# Point mutations in a minibinder against an IPExxxVDY family protein

## The starting design

The starting design is an 85-residue helical minibinder modelled against an IPExxxVDY family protein from Flavobacteriia, or possibly one domain of it. All structures and binding effects are computed, and none is measured.

Target: MAIHKLADWELEEEPYILIAIHSTLEPYRMAYLLNKYLHKSFSRSIKDQDISQLAYTANYPVYKHFDQEQNAPFYLIPNKYWGIATQQPAITGLFDSNESVRVKTVLIKEYGTVDFLLKIEKDEEIFPLKKLLNSIGEIPQVISVYQVDTFKIKQQDYLIFE

Starting design: MNIKNMTLSELKEFIKEVLEEMGELGKNDEEKLYVYMQYLEEYEKAVDQQSDDEDDEEEKEELRFFLKEAKQMNEQFKKEIEENQ

Predicted starting complex, target first:
């Protein structure tokens, strides 16, 4: 089986920074405010992050920005979103207008209380992280913002976009 | 419904509903996508026609951003249908 890695050259995952943002905003408003306050150009990616699990499917909206100053892509994604339960009840009410059972889902379960994740594909050692965190934290609708540990994440592929 | 009398909060909810329906029902139905685009264009006019009250200007800009997102998705779904023909 050719799934065994290219161990001969010790392929490292590309380093990235992951920032947790706590806010009650809808995803489009978070993207708008990041653009306004940080002078960025987040726009909705044509491709959602599609998660298929045994119990549900979910299509998470992704907002993308390429940062010219840092020469790095930024991705904003909600960590909580609605999905569709895989097993649908057969019984319906009088009008039978219900379509699918919606369930609340979490993208990165290790950080299940986090509302938004901001991924930056850049090495932390060469990125002005403190300045960015301070700027996001000054946005009035942001409750809190901090860096999170990416090594705890079991489903790393959920944070690969495109 | 009378779009001219809608508040900005009501317009937001209608834009959200159109975006959701496009994702669920419009991906494979070009006729529905054209109807959804007509709604989005009417909502855009309604946002622009709200009073000149400066207190609402940031909310109008947020809604224009949201409308841009919805229109981009609509055009992408149409393109994908045409490419699969």
């Amino acid at each position: 089986m050719a799934i065994h890695k290219l161990a001969d050259w010790e392929l490292e995952e590309e380093p990235y920074i992951l920032i947790a943002i706590h806010s009650t905003l809808e995803p489009y408003r978070m993207a708008y405010l990041l653009n306004k306050y940080l002078h960025k150009s987040f726009s909705r990616s044509i491709k959602d992050q599609d998660i298929s699990q045994l119990a549900y499917t979910a299509n998470y909206p992704v907002y993308k920005h390429f940062d010219q100053e840092q020469n790095a892509p930024f991705y904003l994604i909600p960590n909580k979103y609605w999905g569709i339960a895989t097993q649908q009840p057969a019984i319906t009410g009088l009008f039978d207008s219900n379509e699918s059972v919606r369930v609340k889902t979490v993208l990165i379960k290790e950080y299940g209380t986090v509302d938004f994740l901001l991924k930056i594909e850049k090495d932390e050692e060469i990125f002005p992280l403190k300045k960015l965190l301070n700027s996001i934290g000054e946005i009035p609708q942001v409750i809190s913002v901090y860096q999170v540990d990416t090594f705890k994440i079991k489903q790393q592929d959920y944070l690969i976009f495109e | 419904m009378n779009i001219k009398n809608m508040t900005l909060s009501e317009l937001k909810e209608f834009i959200k509903e159109v975006l959701e329906e496009m994702g669920e029902l419009g991906k494979n139905d070009e006729e529905k996508l054209y109807v959804y685009m007509q709604y989005l264009e009417e909502y855009e006019k309604a946002v622009d026609q709200q009073s000149d009250d400066e207190d609402d200007e940031e909310e109008k800009e947020e809604l224009r951003f949201f409308l841009k997102e919805a229109k981009q998705m609509n055009e992408q779904f149409k393109k994908e249908i045409e490419e699969n023909q």

Binder helix 3 supplies most of the interface. Its E58, E61, E62, F65 and F66 lie along the target helix bearing Y28, R29, A31, Y32 and K36. Further on, binder E69 meets target R44 and Y63, while binder M73 and Q76 rest on the target's loop residue I46. From binder helix 1, K12 reaches target E26 and Y28, and E13 sits near the like charge of E26.

Each mutant is compared with the parent sequence, the best design up to that point. Mutations always refer to the binder.

## F65L

Note on F65L: predicted binding drops sharply. In the parent, F65 packs against target A31 and Y32, whereas the mutant has no reliable pose. Leucine is still hydrophobic, but probably lacks the broad, flat face needed to cover this patch. The parent is kept.

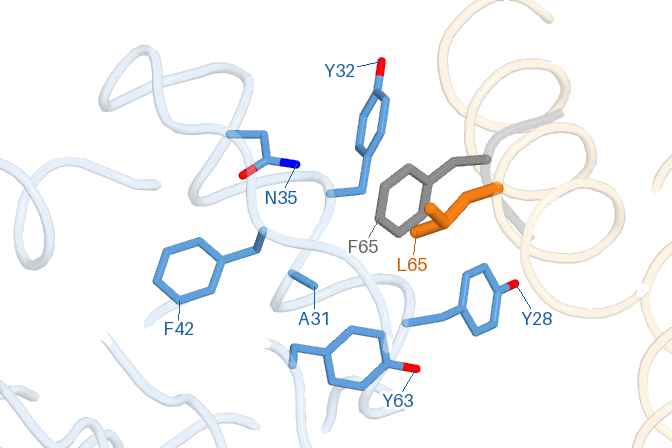
F65L laid onto the parent's pose near target A31 and Y32, with the old side chain gray, the new one orange and target residues blue. In every panel, a dashed line is a polar contact in that particular model; the text counts only contacts that most of the models share.

## L19H + F66I

Given L19H + F66I, the binder will likely bind much worse. Binder L19 in helix 1 only grazes target R44, while F66 in helix 3 packs on target Y28. The mutant cannot be placed with confidence. Losing an aromatic partner for Y28 is a plausible cause, but the mutations are not separated, and neither is retained.

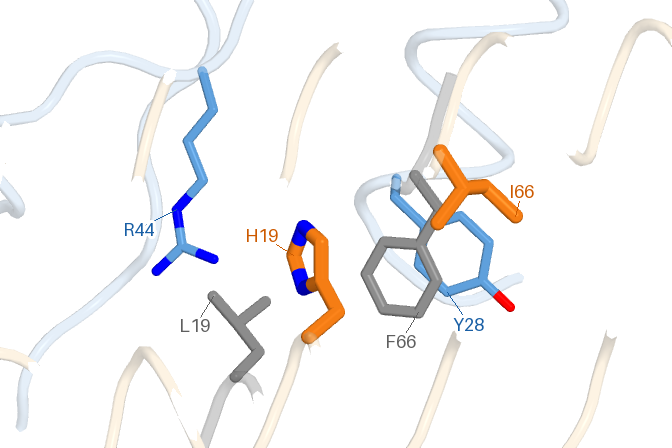
L19H + F66I with target Y28 and R44.

## E61L

Grafting E61L onto the parent sequence loosens its predicted grip. Binder E61 both packs against target Y32 and hydrogen-bonds to it. Leucine has no side-chain group to make that bond, which may explain the loss, although the mutant's pose is uncertain. E61 stays.

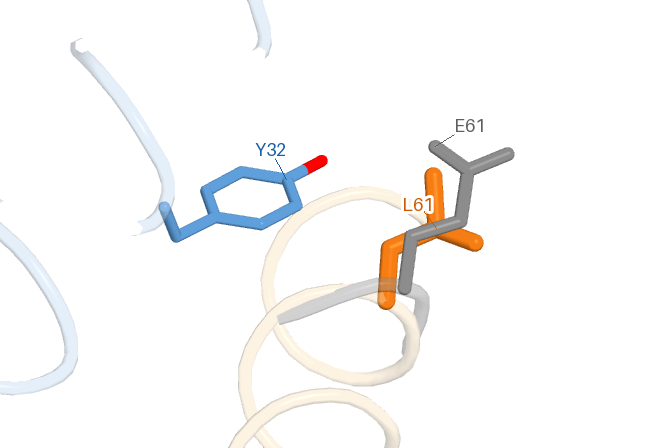
E61L beside target Y32.

## E69Q + F77Y

With E69Q + F77Y, computed binding goes up. Binder E69 has a salt bridge to target R44 and a hydrogen bond to target Y63. The neutral Q69 instead packs on target S43 and R44 and hydrogen-bonds to the R44 backbone. Binder F77 has no steady contact, while Y77 just brushes target I46.

Elsewhere, binder L63, F65 and M73 gain packing on target Y28, Y63 and R44, respectively, and binder E13 no longer sits close to target E26. This suggests a snugger fit, though neither mutation can be credited alone. Both enter the parent sequence.

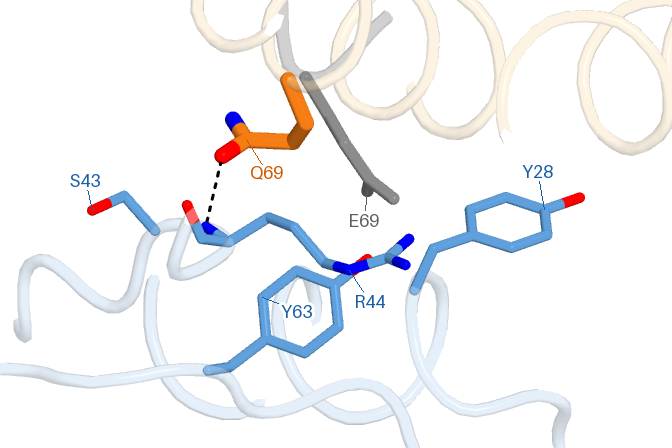
E69Q with target S43, R44 and Y63.

## E59D

A binder given E59D is expected to bind far more weakly. Binder E59, in helix 3, makes no steady target contact, so the contacts do not explain why the mutant lacks a dependable pose. Aspartate's lower helix propensity is one possibility. The mutation is dropped.

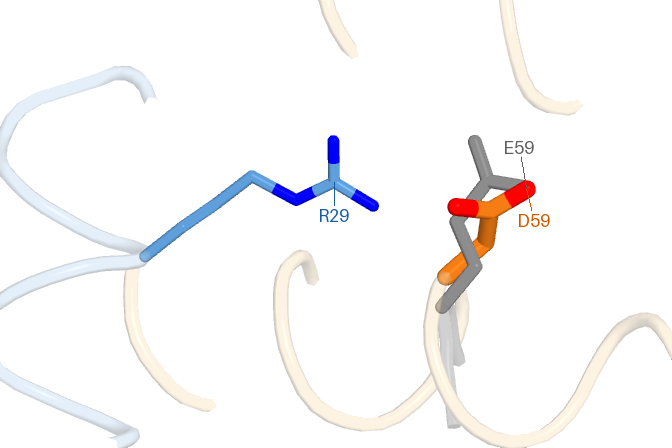
E59D laid onto the parent's pose near target R29.

## K16H

Adding K16H improves the modelled grip on the target. In the current parent, K16 of helix 1 forms a salt bridge with target E26, and H16 replaces it with a hydrogen bond. The shorter, less flexible histidine may hold this loop glutamate at a smaller cost in side-chain freedom. K16H is carried forward.

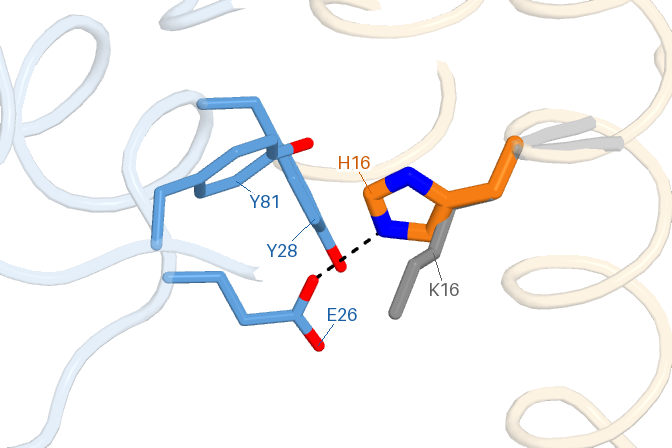
K16H with target E26, Y28 and Y81.

## Q76H

Note on Q76H: predicted binding falls steeply. Glutamine and histidine both pack on target I46, so the local contacts offer little explanation. At the other end of the helix 3 interface, binder E58 loses its packing on target Y32, hinting at a shift of the helix. The parent is unchanged.

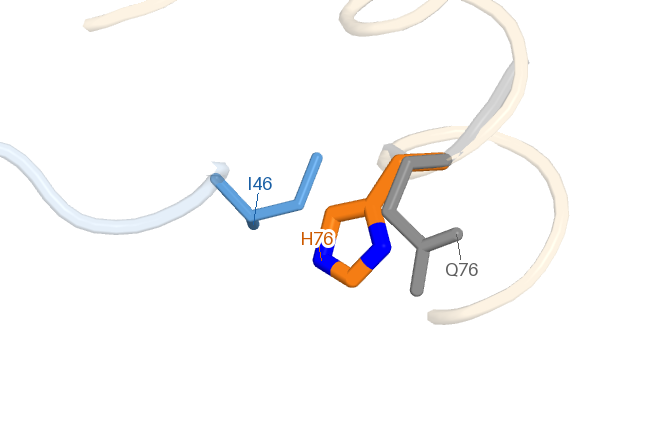
Q76H beside target I46, with the old binder laid onto the new pose.

## G23K

If the binder is given G23K, it will likely bind no differently. Binder G23 in helix 1 has no steady contact, whereas K23 forms salt bridges with target D48 and D50. Such peripheral ion pairs may barely repay the cost of displacing water and ordering a lysine. G23 is kept.

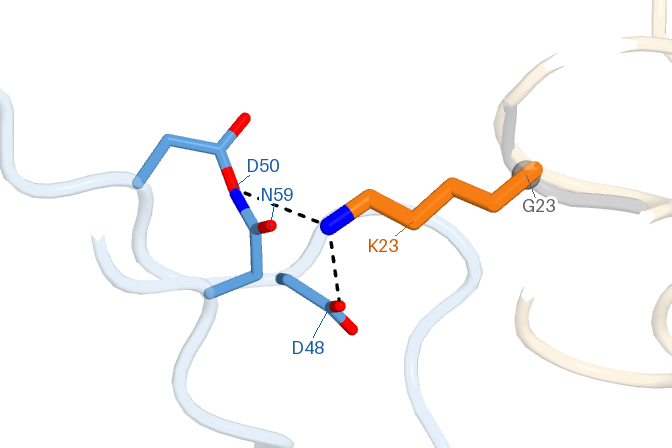
G23K with target D48 and D50.

## E58D + F66W

Grafting on E58D + F66W greatly loosens the predicted grip. In the parent, E58 packs on target Y32 and pairs with target K36, and F66 lies against target Y28. No credible pose emerges for the mutant. Aspartate shortens the reach and tryptophan adds bulk, but this pair alone cannot show which matters. Both are discarded.

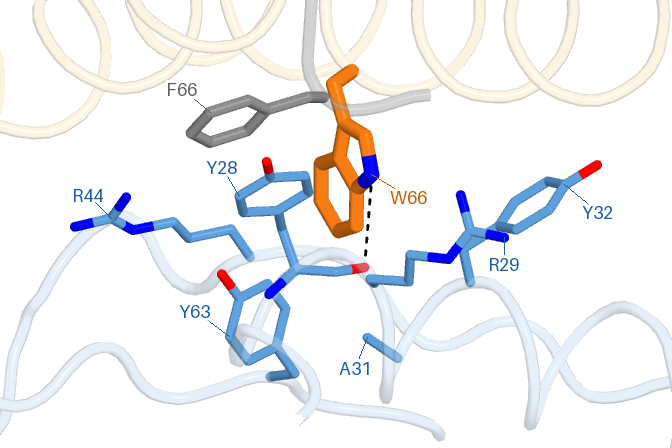
F66W with target Y28, R29, A31 and Y32.

## K12M + F65Y

With K12M + F65Y, computed binding goes far down. Binder K12 packs on target E26 and Y28 and forms a salt bridge with E26, which methionine cannot do. Tyrosine adds a hydroxyl to a ring already packed against target A31, Y32 and Y63. Either change could be responsible, and the mutant's placement is uncertain. The parent stands.

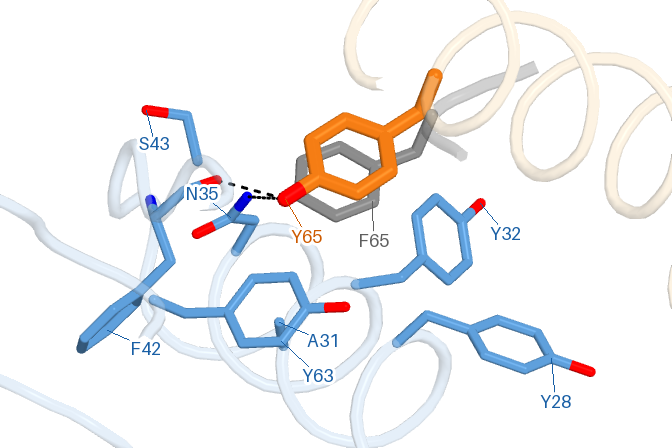
F65Y with target A31, Y32 and Y63.

## E58K

Given E58K, the binder will likely bind much worse. The mutation puts a positive charge where E58 forms a salt bridge with target K36 and packs on target Y32. Repulsion between the lysines is a reasonable inference, though the mutant has no trustworthy pose to confirm it. E58 remains.

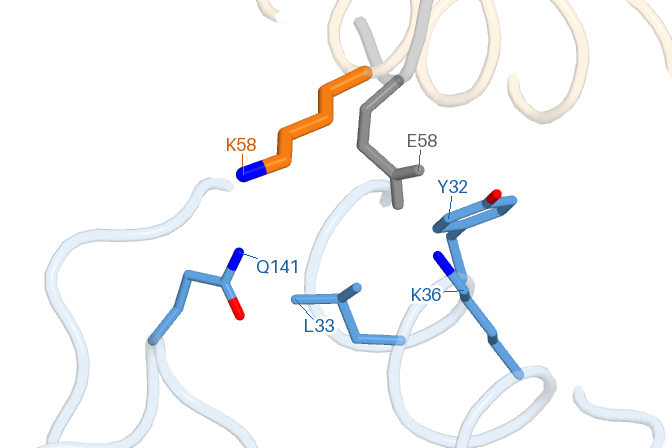
E58K laid onto the parent's pose near target Y32 and K36.

## L19F

Introducing L19F weakens the modelled grip. The larger F19 packs on target R44, which L19 hardly reaches, but binder M73 loses its own contact with that arginine. The ring appears to trade a useful contact for a poorer one, and it is not adopted.

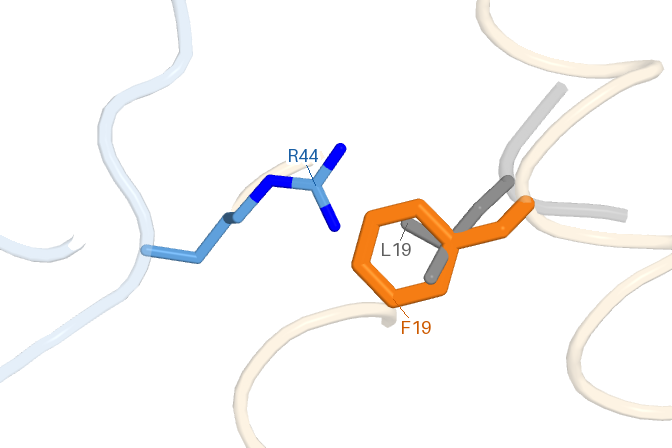
L19F beside target R44.

## H16F + E58W

Note on H16F + E58W: predicted binding is greatly reduced. The aromatic replacements cannot reproduce the hydrogen bond from binder H16 to target E26 or the salt bridge from binder E58 to target K36. The mutant's pose is unresolved, and the loss cannot be divided between the mutations. Neither is kept.

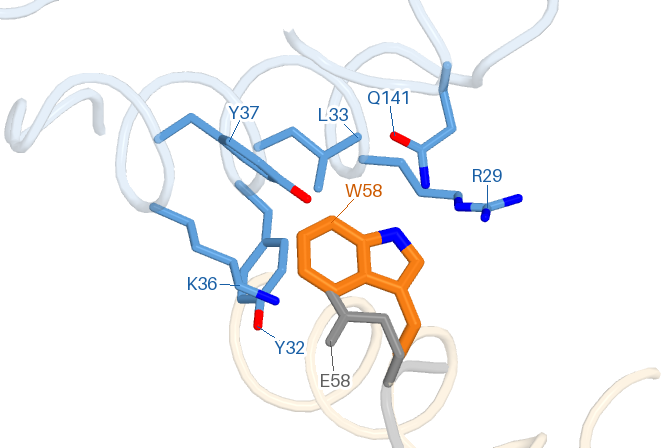
E58W laid onto the parent's pose near target Y32, K36 and Q141.

## H16L

With H16L, the binder is expected to bind far worse. Binder L16 makes no steady contact in place of the hydrogen bond to target E26, and binder K12 also stops packing on E26. Together with the lysine and histidine results, this suggests that position 16 needs a hydrogen-bond donor. H16 stays.

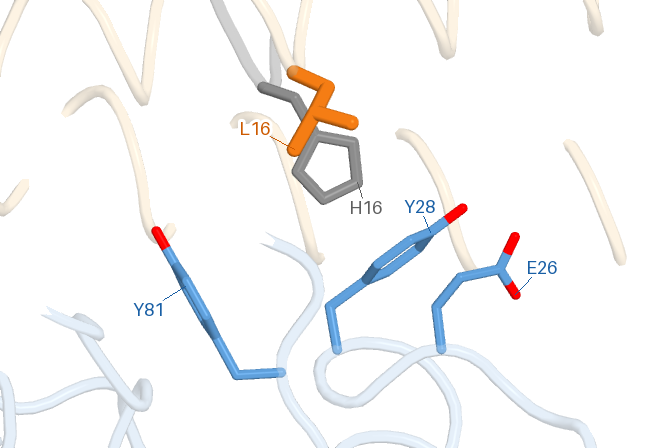
H16L with target E26, Y28 and Y81.

## E20D + E58D

Grafting E20D + E58D onto the parent sequence leaves its predicted grip about the same. Binder E20 loses a salt bridge to target R102, and binder E58 loses its contacts with target Y32 and K36. Neither aspartate touches the target steadily, so these contacts seem dispensable here. That makes F66W the likelier cause of the drop with E58D + F66W. The parent is retained.

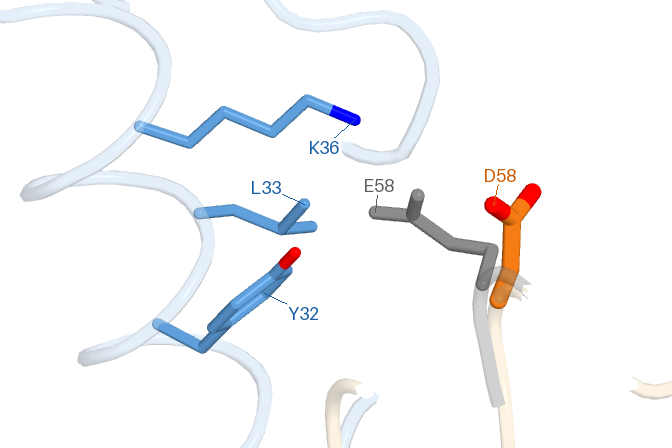
E58D with target Y32, L33 and K36.

## E62A

With E62A, computed binding rises. Binder A62 keeps the packing on target R29 and Y32 but gives up the salt bridge to R29, and binder E58 no longer packs on Y32. The contacts alone do not account for the gain. Alanine may stabilize helix 3 and avoid confining a carboxylate between the helices. E62A joins the parent sequence.

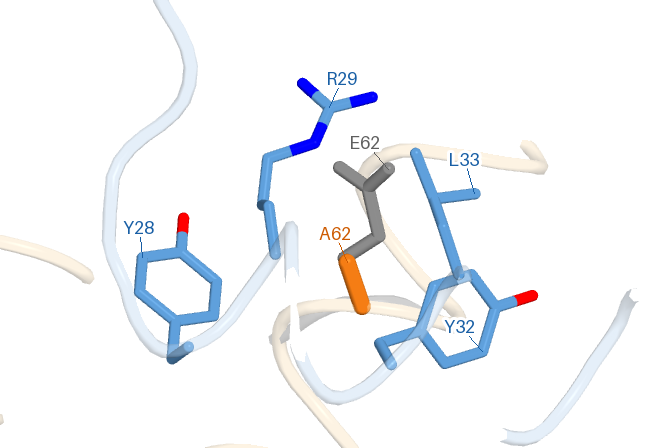
E62A with target R29 and Y32.

## Q76H

If the parent carrying A62 is given Q76H, it will likely bind about as well as before. Binder H76 again packs on target I46, although binder Y77 loses its contact there. Binder F65 gains packing on target Y28, and binder Q69 on target Y63, perhaps compensating. The effect of Q76H thus appears to depend on the surrounding sequence. Q76 is kept.

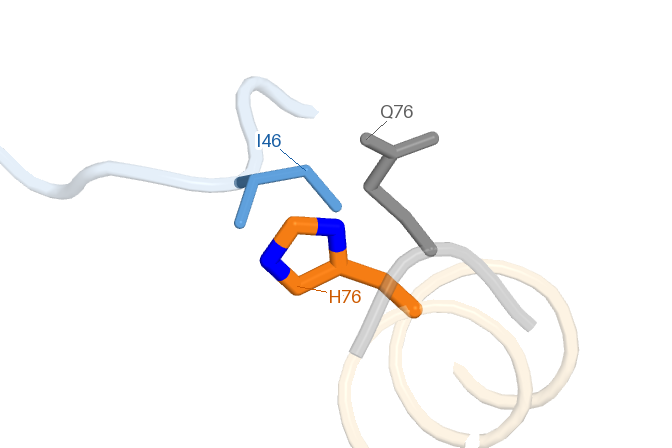
Q76H beside target I46.

## E58F + M73Q

Adding E58F + M73Q markedly loosens the modelled grip. Binder F58 packs on target Y32, replacing a salt bridge to target K36 and a hydrogen bond to target Q141. The polar Q73 only skims target R44 and I46, where M73 packs against both.

Binder A62 shifts from target R29 to Y28, binder E59 pairs with R29, and binder Y77 leaves target I46. These changes suggest a less favorable seating of helix 3, attributable to neither mutation alone. Both are dropped.

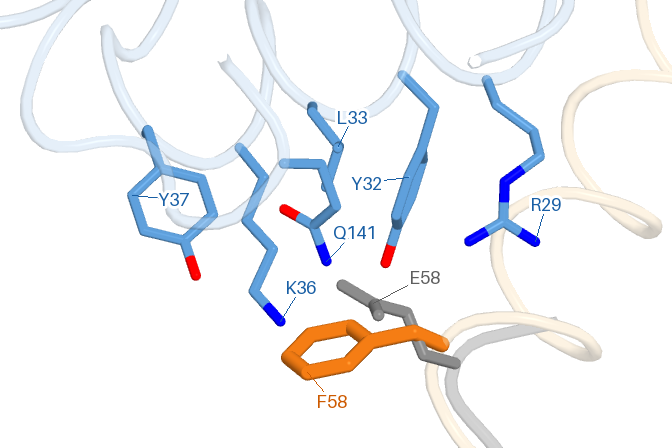
E58F with target Y32, K36 and Q141.

## The final design

The best design carries K16H + E62A + E69Q + F77Y. It has a confidently modelled interface and is predicted to bind far better than the start.

Final design: MNIKNMTLSELKEFIHEVLEEMGELGKNDEEKLYVYMQYLEEYEKAVDQQSDDEDDEEEKEALRFFLKQAKQMNEQYKKEIEENQ

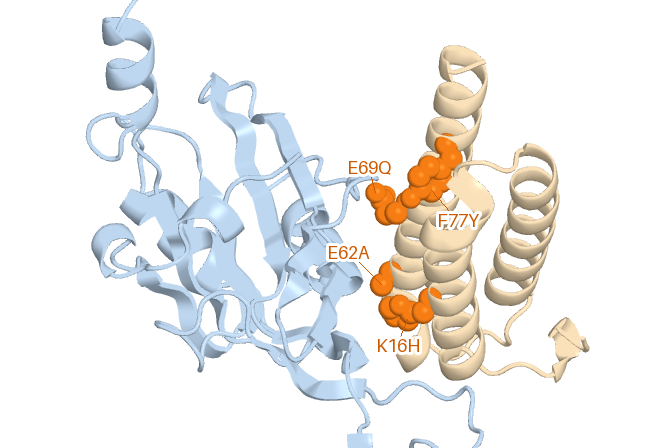
The final complex, with the target pale blue, the binder pale orange and the side chains of K16H, E62A, E69Q and F77Y as orange spheres.

## What the target wants from a binder

The predictions favor a helix that covers target Y28, A31, Y32 and Y63 with nonpolar side chains. Phenylalanine is preferred over leucine at binder position 65. Binder F66 and L63 cover target Y28, although the evidence for F66 comes only from double mutants. Alongside them, the models favor a small alanine at 62 and a glutamate at 61 that hydrogen-bonds to target Y32. Position 58 is best kept acidic near target K36, even though the salt bridge itself seems optional.

At the target's S43 to I46 loop, the favored set is binder Q69 bonding to the backbone, with M73, Q76 and Y77 packing on I46, though these preferences rest on paired or context-dependent results. Target E26 calls for hydrogen-bond donors on helix 1, with histidine preferred at 16 and lysine retained at 12.

The predictions argue against leucine at 16 or 61, phenylalanine at 19, lysine at 58 and aspartate at 59. Extra salt bridges are no guarantee of stronger computed binding, and close packing with well-placed hydrogen bonds appears to matter more.